Student: Which surface of the target does the binder cover? The target is an MmcQ/YjbR family DNA-binding protein from Pseudomonadota, possibly one domain of it, and the binder is a 93-residue minibinder.

Target sequence: MARPRPAPDFEPQRALAAALPGATEDIKWGADLVYSVGGKMFCVFLLEAGRAATCSFKVDDERFLELTGVPGVIPAPYLARAKWVQVGRVHGLAGADLDALVRSSHALVASRLTKKLQRDIGISTGETTRPCRPAAEPGPHGERTVKA

Starting binder: GPPRLGFLASQEGLSFEVVGAIIRARLRFALREAQRELAEAIERGDPEAVAKYRAQEALAREFLDRASALIERGENPPEVVEEYMMRVLESDQ

This is the structural model for those sequences.
């Protein structure tokens, strides 16, 4: 008949982290699946029986208290001073919000890399005073008009 | 469920003795990982990897020694591990 379903895991967030620009993967300390950009960690999954049991990442300083007030979200062990949070399998975040937080962690960590490294990885701020647009992002419409 | 023994596992409700054992085990594992990676980097002749894994080995050794000394004195090591993790965040992985 019906088999018990496995508990929800963080596979969508793992796949997202793996796909972010410049992401590299490593297993550290035997059980932590670590994603880094420019050599600096931005997202860590605690593995239990080959599945991600938690998802940990850096958040904006200004959001730390708000986020750690959400059920199932705690200051990351040993990393609270750096404003990392840890999300358990039972938690109060919508999946889209969790995805946005993983993207935000990647951006926060990447922003500390040199501008040259950011360009080499394909990460662009888009707000420089110089005309600096990645060649890989032409608009599908070509040009834009300013009139409605 | 099973005990939460991963490095970033929550420590809520765990005794000093259990937390100390976890911390020491994870630092020992980090040291052994760095030693294995260093040996492999030397074998393949990759000087950038050698420098990285020597730094990781030295860091893990320093903090394993510090945590072990605290544990042997009956003292709580979590501040030492927090310092280790701050150093890890600043280091190349």
């Amino acid at each position: 008949m019906a088999r018990p379903r496995p508990a929800p895991d963080f596979e969508p967030q793992r796949a997202l982290a793996a796909a972010l620009p410049g992401a590299t993967e490593d297993i550290k300390w035997g059980a932590d699946l670590v994603y880094s950009v420019g050599g600096k960690m931005f997202c860590v999954f605690l593995l239990e029986a080959g599945r991600a049991a938690t998802c940990s990442f850096k958040v904006d300083d200004e959001r730390f208290l708000e986020l750690t007030g959400v059920p199932g979200v705690i200051p990351a062990p040993y990393l609270a001073r750096a404003k990392w949070v840890q999300v358990g399998r039972v938690h109060g975040l919508a999946g889209a919000d969790l995805d946005a937080l993983v993207r935000s962690s990647h951006a926060l960590v990447a922003s500390r890399l040199t501008k040259k490294l950011q360009r080499d990885i394909g990460i662009s701020t888009g707000e420089t005073t110089r005309p600096c647009r990645p060649a890989a992002e032409p608009g599908p419409h070509g040009e834009r008009t300013v009139k409605a | 469920g099973p005990p939460r023994l991963g490095f970033l596992a929550s420590q809520e409700g765990l005794s000093f003795e259990v937390v100390g054992a976890i911390i020491r085990a994870r630092l020992r594992f980090a040291l052994r990982e760095a030693q294995r990676e260093l040996a492999e980097a030397i074998e393949r002749g990759d000087p950038e990897a050698v420098a990285k894994y020597r730094a990781q080995e030295a860091l893990a050794r320093e903090f394993l020694d510090r945590a072990s000394a605290l544990i042997e004195r009956g003292e709580n090591p979590p501040e030492v591990v927090e310092e280790y993790m701050m150093r890890v965040l600043e280091s190349d992985q």

Tutor: It covers the target's loops bearing Trp29 and Tyr78, and neighboring strands bearing Lys28, Met41 and Val44. It uses an N-terminal loop, its helices and its tail. Every structure and outcome here is a computed prediction, untested by experiment. Each candidate mutates the reference, meaning the best binder so far.

Student: The first candidate is A30I/Q93M. Binder Ala30 grazes target Trp29, while Gln93 hydrogen-bonds to target Lys28 and Gly39 and rests on Met41. Is the pair harmful or helpful?

Tutor: Very harmful, the predictions say. Ile30 packs against target Trp29, but Met93 keeps only the backbone bond to Gly39. Losing the glutamine's contacts may matter, as may the extra bulk at 30.

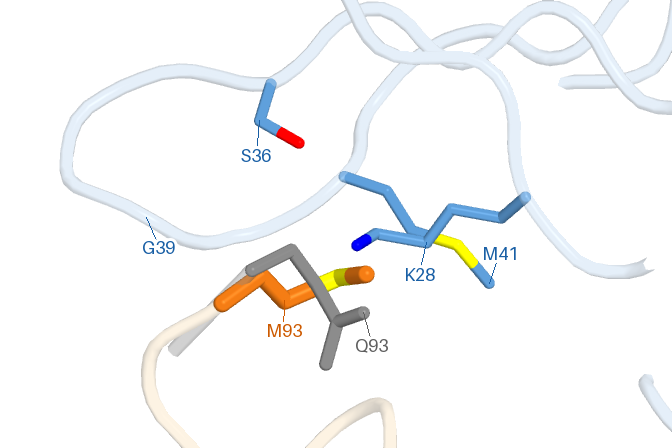
Q93M near target Lys28, Gly39 and Met41, with the old side chain gray, the new one orange and target residues blue. In every panel, a dashed line is a polar contact in that particular model; only those that persist from model to model count as bonds in the text.

Student: In the binder's N-terminal loop, Leu8 touches target Val44 and Leu79 and bonds to Gln86 through its backbone; Gln11 packs and hydrogen-bonds with target Tyr78. Would L8M/Q11N leave binding unaffected?

Tutor: No, predicted binding rises, and this becomes the reference. Met8 keeps leucine's contacts and adds packing and a backbone bond with target Asp32, while Asn11 retains the hydrogen bond. Flexible methionine may seat the loop better, though either mutation could be responsible.

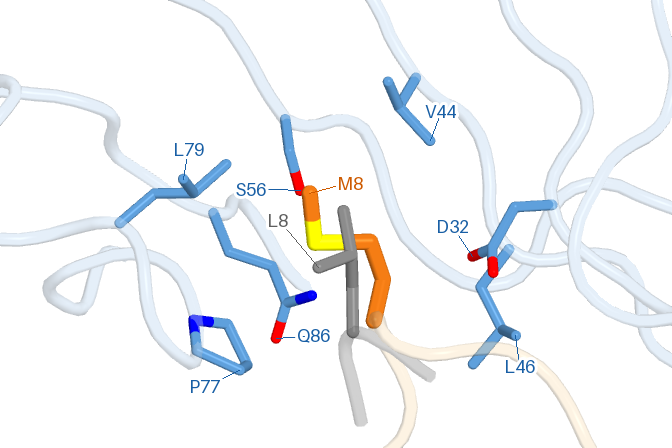
L8M among target Asp32, Val44, Leu79 and Gln86.

Student: Binder Gly6 only brushes the target around Trp29 and Asp32, and Met8 has the contacts just described. Is G6S/M8H going to bind worse?

Tutor: No, about equally in the prediction, so the reference stays. Both new residues hydrogen-bond to target Asp32, but binder Phe7 and Ala9 lose contacts. The gains and losses may cancel.

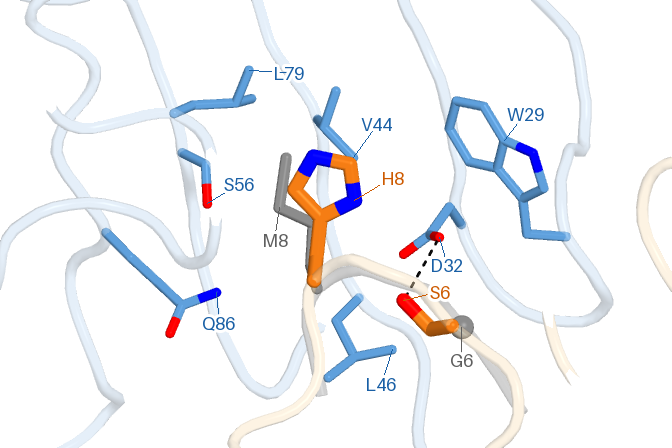
G6S and M8H near target Trp29, Asp32 and Val44.

Student: In that loop, Leu5 skims target Trp29 and Gly30, and Ala9 rests on target Leu46. True or false: L5A/A9V binds less tightly than the reference.

Tutor: False; predicted binding is roughly equal, and the reference stands. Ala5 remains peripheral and Val9 still meets target Leu46, although binder Met8 loses some contacts. These positions seem to tolerate modest changes in size.

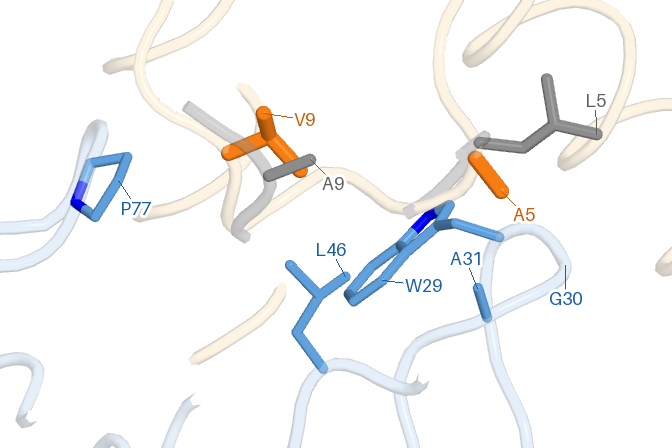
L5A and A9V near target Trp29, Gly30 and Leu46.

Student: Binder Arg26, in the first helix, hardly reaches target Trp29 and Tyr78; Ser91, in the tail, hardly reaches target Gly39 and Lys40. Does binding go down after R26W/S91Q?

Tutor: Yes, it is predicted to go down. Trp26 packs against target Trp29 and Gln91 stays marginal, but binder Arg4 loses its salt bridge to target Glu48, and Met8 leaves target Val44. The bulky ring may disturb the N-terminal loop.

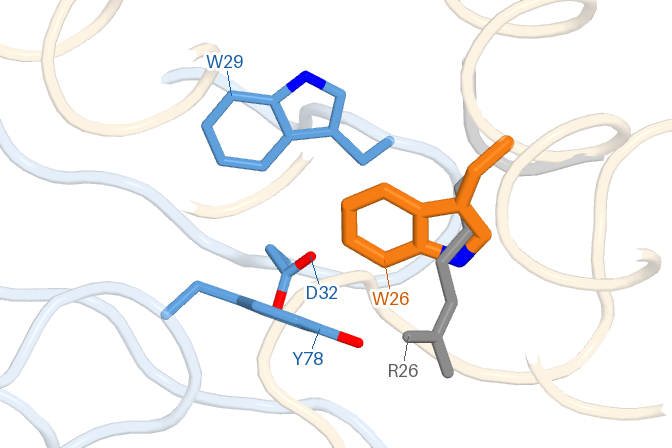
R26W near target Trp29, Asp32 and Tyr78.

Student: Binder Met8 lies against target Asp32, Val44 and Leu79, and Val88, in the third helix, against target Trp29 and Met41. Does M8R/V88Y help or harm?

Tutor: It harms predicted binding. Arg8 reaches the backbone of target Pro77 but gives up Leu79 and Gln86. Tyr88 keeps valine's partners, while binder Gln93 loses target Met41. A charge may suit the greasy site at 8 poorly, or tyrosine may crowd the tail.

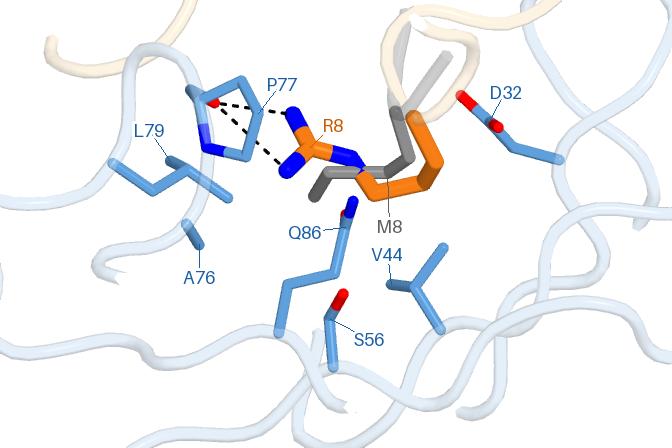
M8R among target Asp32, Val44, Pro77 and Gln86.

Student: Binder Glu33, in the first helix, hydrogen-bonds to the backbone of target Trp29, beside Val88's contact with that residue. Is it true that E33L/V88I leaves binding unchanged?

Tutor: No, computed binding drops sharply. Ile88 still packs on target Trp29 and Met41, whereas Leu33 cannot make the hydrogen bond and scarcely meets the target. That polar contact is a plausible cause, though isoleucine's added bulk could contribute.

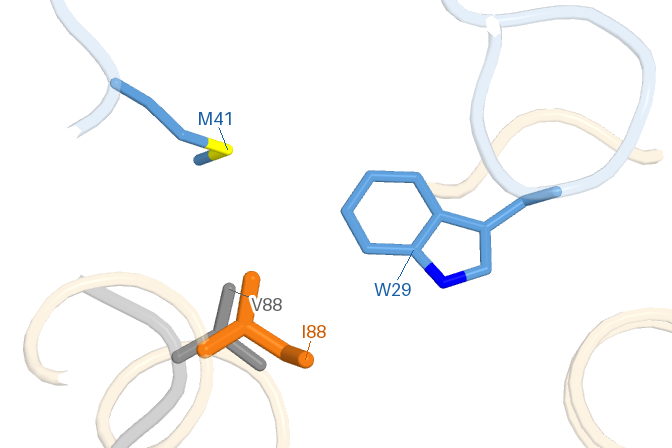
V88I beside target Trp29 and Met41.

Student: Binder Asn11 hydrogen-bonds to target Tyr78, and Arg26 lies at the fringe of Trp29 and Tyr78. Will N11I/R26I bind worse?

Tutor: Yes, far worse by prediction, with no reliable placement on the target. New contacts therefore cannot be read, but isoleucine's side chain cannot supply asparagine's hydrogen bond.

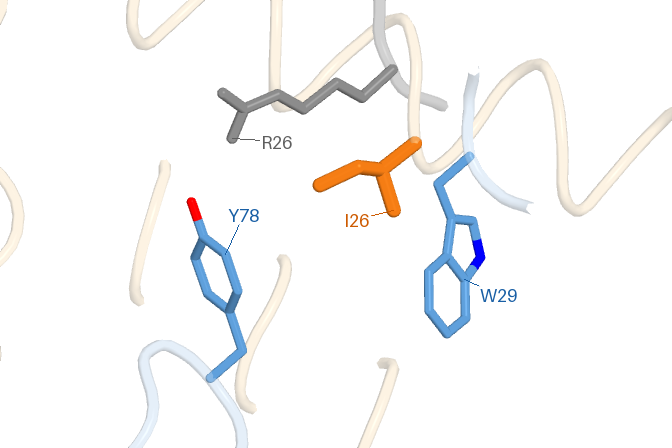
R26I near target Trp29 and Tyr78.

Student: R26V/Q93I changes that marginal arginine along with binder Gln93, which touches target Lys28, Gly39 and Met41. True or false: it binds less tightly.

Tutor: True, it is expected to bind less tightly. Both new residues pack against target Trp29, and Ile93 keeps glutamine's partners, so the contacts do not explain the decline. Exposed binder positions may simply suit polar side chains better.

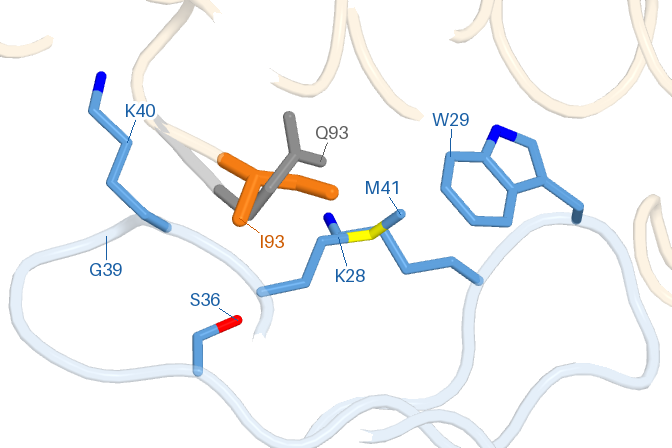
Q93I near target Lys28, Trp29, Gly39 and Met41.

Student: Binder Ala30 just reaches target Trp29, and Met86, in the third helix, leans on target Ala82. Does A30F/M86N lower binding?

Tutor: Yes, predicted binding falls steeply, and no dependable complex emerges. As with isoleucine earlier, there may be too little room at 30. Asparagine is also a poor helix former and offers less nonpolar surface.

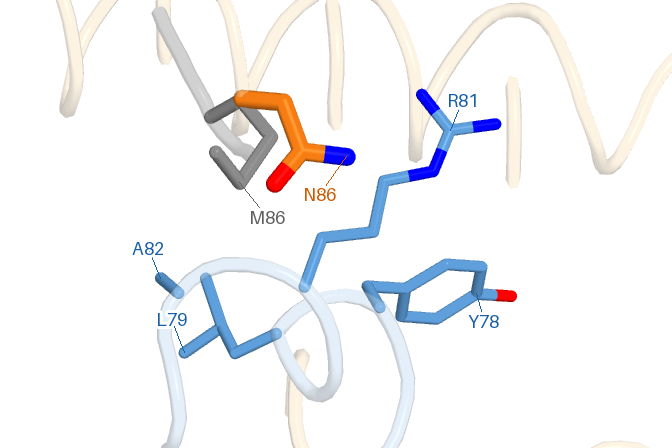
M86N near target Leu79, Arg81 and Ala82.

Student: Binder Tyr84, in the third helix, hydrogen-bonds to target Trp29, which Arg26 only grazes. Is R26V/Y84F helpful or harmful?

Tutor: Severely harmful, apparently: the prediction finds no convincing pose. R26V costs less when paired with Q93I, which casts suspicion on removing the tyrosine's hydroxyl, without isolating it.

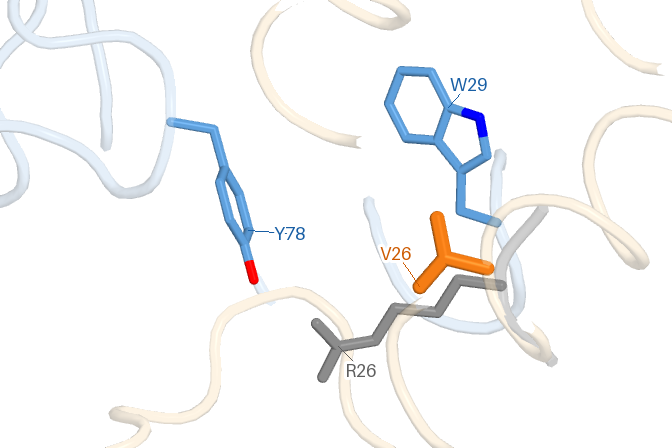
R26V near target Trp29 and Tyr78, with the variant overlaid on the reference pose.

Student: Binder Arg4 forms a salt bridge with target Glu48. Phe7 packs on target Trp29 and Tyr78, with a backbone bond to Asp32. Would R4P/F7H leave binding as it is?

Tutor: No, modelled binding drops a long way. Pro4 hardly meets target Glu48, His7 has no lasting contact, and binder Met8 and Ala9 lose contacts too. Polar histidine may fit the aromatic pair poorly, or proline may redirect the loop.

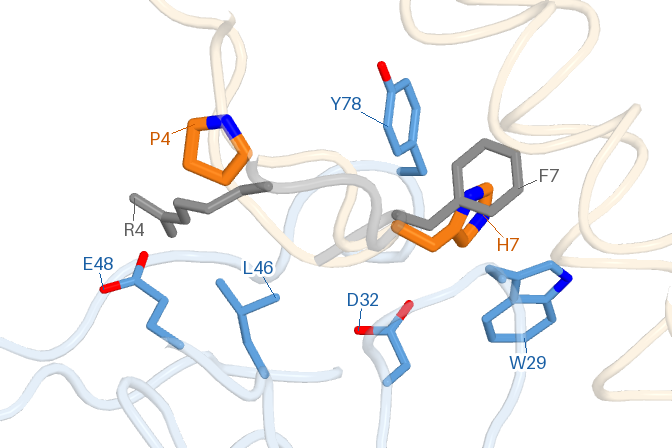
R4P and F7H near target Trp29, Asp32, Glu48 and Tyr78.

Student: F7M/F29Y replaces that same Phe7, plus binder Phe29 in the first helix, which has no persistent target contact in the reference. Is it going to bind worse?

Tutor: No, it is predicted to bind better and becomes the reference. Met7 preserves phenylalanine's contacts, and binder Tyr29 packs against target Trp29 and Gly30. Position 7 seems to need nonpolar packing more than a ring, and the tyrosine may help enclose the target loop. Their shares cannot be separated.

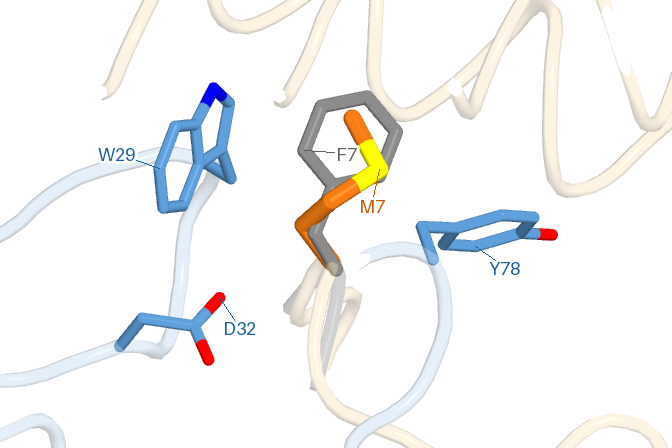
F7M beside target Trp29, Asp32 and Tyr78.

Student: Binder Arg4 now holds no steady contact, and Val81, in the third helix, packs against target Tyr78. True or false: R4M/V81E binds less tightly.

Tutor: True, according to the predictions. Met4 only skims the target's Trp29 loop, while Glu81 keeps the packing and adds a hydrogen bond to target Tyr78. That bond may not repay the cost of partly burying a charge.

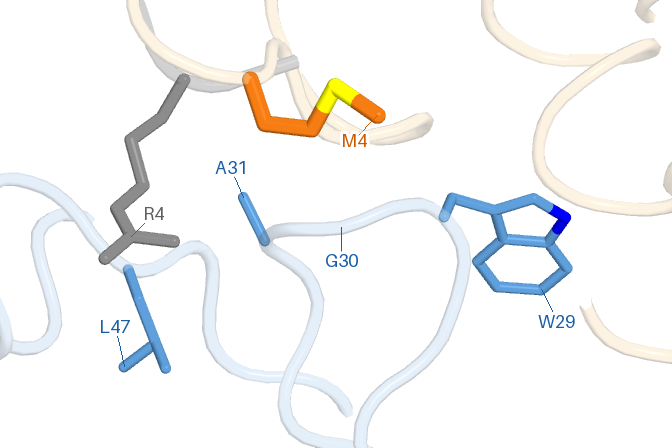
R4M near target Trp29, Gly30 and Ala31.

Student: Binder Glu33 now sits near the like charge of target Asp26. Binder Glu82 packs on target Tyr78 and forms a salt bridge with Arg81. After E33V/E82D, does binding go down?

Tutor: Yes, far down in the prediction, leaving no trustworthy pose. Removing a possible repulsion is evidently not enough. Aspartate may be too short for the bridge, and both replacements favor helices less than glutamate does.

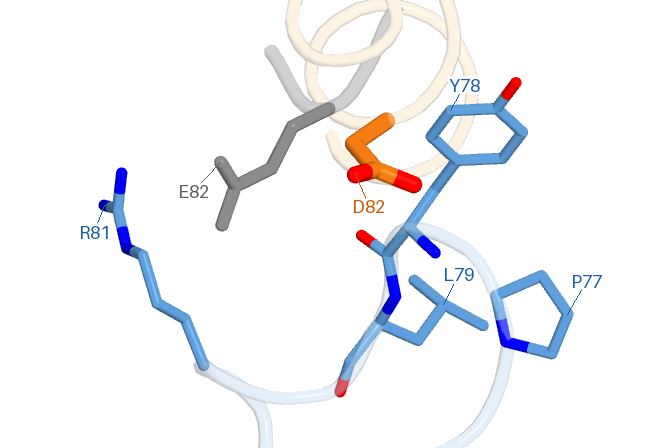
E82D near target Tyr78 and Arg81, with the variant overlaid on the reference pose.

Student: Binder Tyr84 both packs and hydrogen-bonds with target Trp29, and Met86 touches target Ala82. Is Y84M/M86L harmful or helpful?

Tutor: Very harmful, as computed. Met84 makes no stable contact, Leu86 only brushes the target, and binder Met7 loses target Tyr78. As with phenylalanine at 84, the missing hydroxyl is a likely contributor.

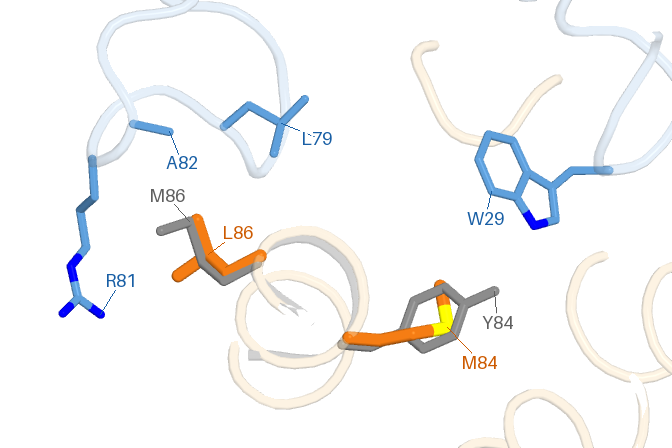
Y84M and M86L near target Trp29, Leu79 and Ala82.

Student: Binder Glu82 pairs with target Arg81, and Leu89 nestles among target Met41, Leu79 and Trp84. Is it true that E82K/L89F leaves binding unaffected?

Tutor: No, predicted binding drops heavily, and the binder has no well-defined position. Lysine would put a positive charge beside target Arg81, and phenylalanine may overfill the hydrophobic site. Either could suffice.

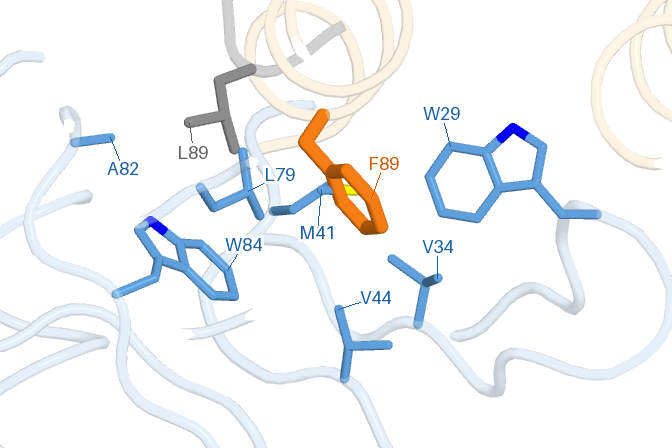
L89F near target Met41, Leu79 and Trp84, with the variant overlaid on the reference pose.

Student: In the binder's third helix, Pro78 grazes target Tyr78, and Met86 rests on target Ala82. Will P78D/M86L bind worse?

Tutor: No, better by prediction, so it becomes the reference. Binder Asp78 packs against target Tyr78, while Leu86 again makes only glancing contact and Met8 loses target Leu79. Aspartate's closer contact may explain the gain. Leucine at 86 appears tolerable here, pointing to Y84M as the likelier cause of the earlier loss.

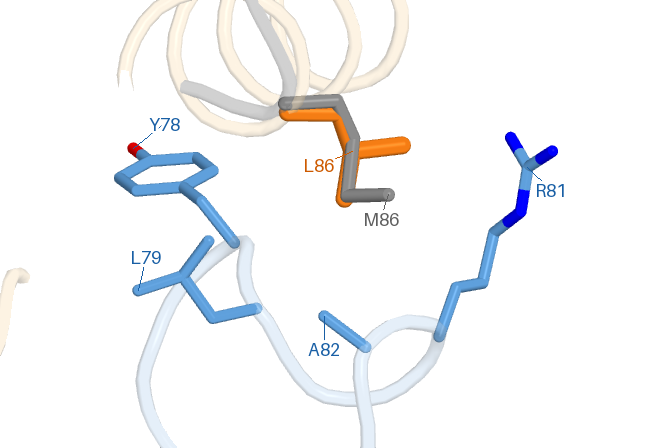
M86L near target Leu79, Arg81 and Ala82.

Student: Which design is best overall?

Tutor: That last one, carrying F7M/L8M/Q11N/F29Y/P78D/M86L. It is predicted to bind far better than the starting binder, with a confidently modelled interface.

Final binder: GPPRLGMMASNEGLSFEVVGAIIRARLRYALREAQRELAEAIERGDPEAVAKYRAQEALAREFLDRASALIERGENPDEVVEEYMLRVLESDQ

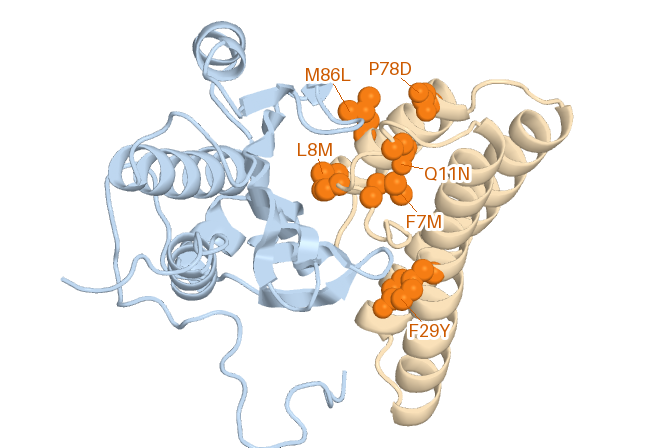
The final complex, with the target pale blue, the binder pale orange and side chains that differ from the start as orange spheres.

Student: So what does this target want from a binder?

Tutor: The predictions favor enclosing the target's Trp29 and Tyr78. Binder Met7 and Met85 pack against both. Binder Tyr29, Val88 and a hydrogen-bonding Tyr84 surround target Trp29, while binder Asn11, Asp78 and Val81 meet target Tyr78.

They also favor methionine at binder position 8, against target Val44 with backbone bonds to Asp32 and Gln86, and leucine at 89, against target Met41, Leu79 and Trp84. Around the edge, binder Glu82 pairs with target Arg81, Asp92 with target Lys40, and Gln93 with target Lys28 and Gly39.

Because the mutations come in pairs, the warnings are inferences. The predictions disfavor bulk at binder positions 30, 88 and 89, nonpolar replacements at 11, 26, 33 and 93, histidine at 7, charge at 81, shortening or reversing Glu82, and losing the hydroxyl of Tyr84.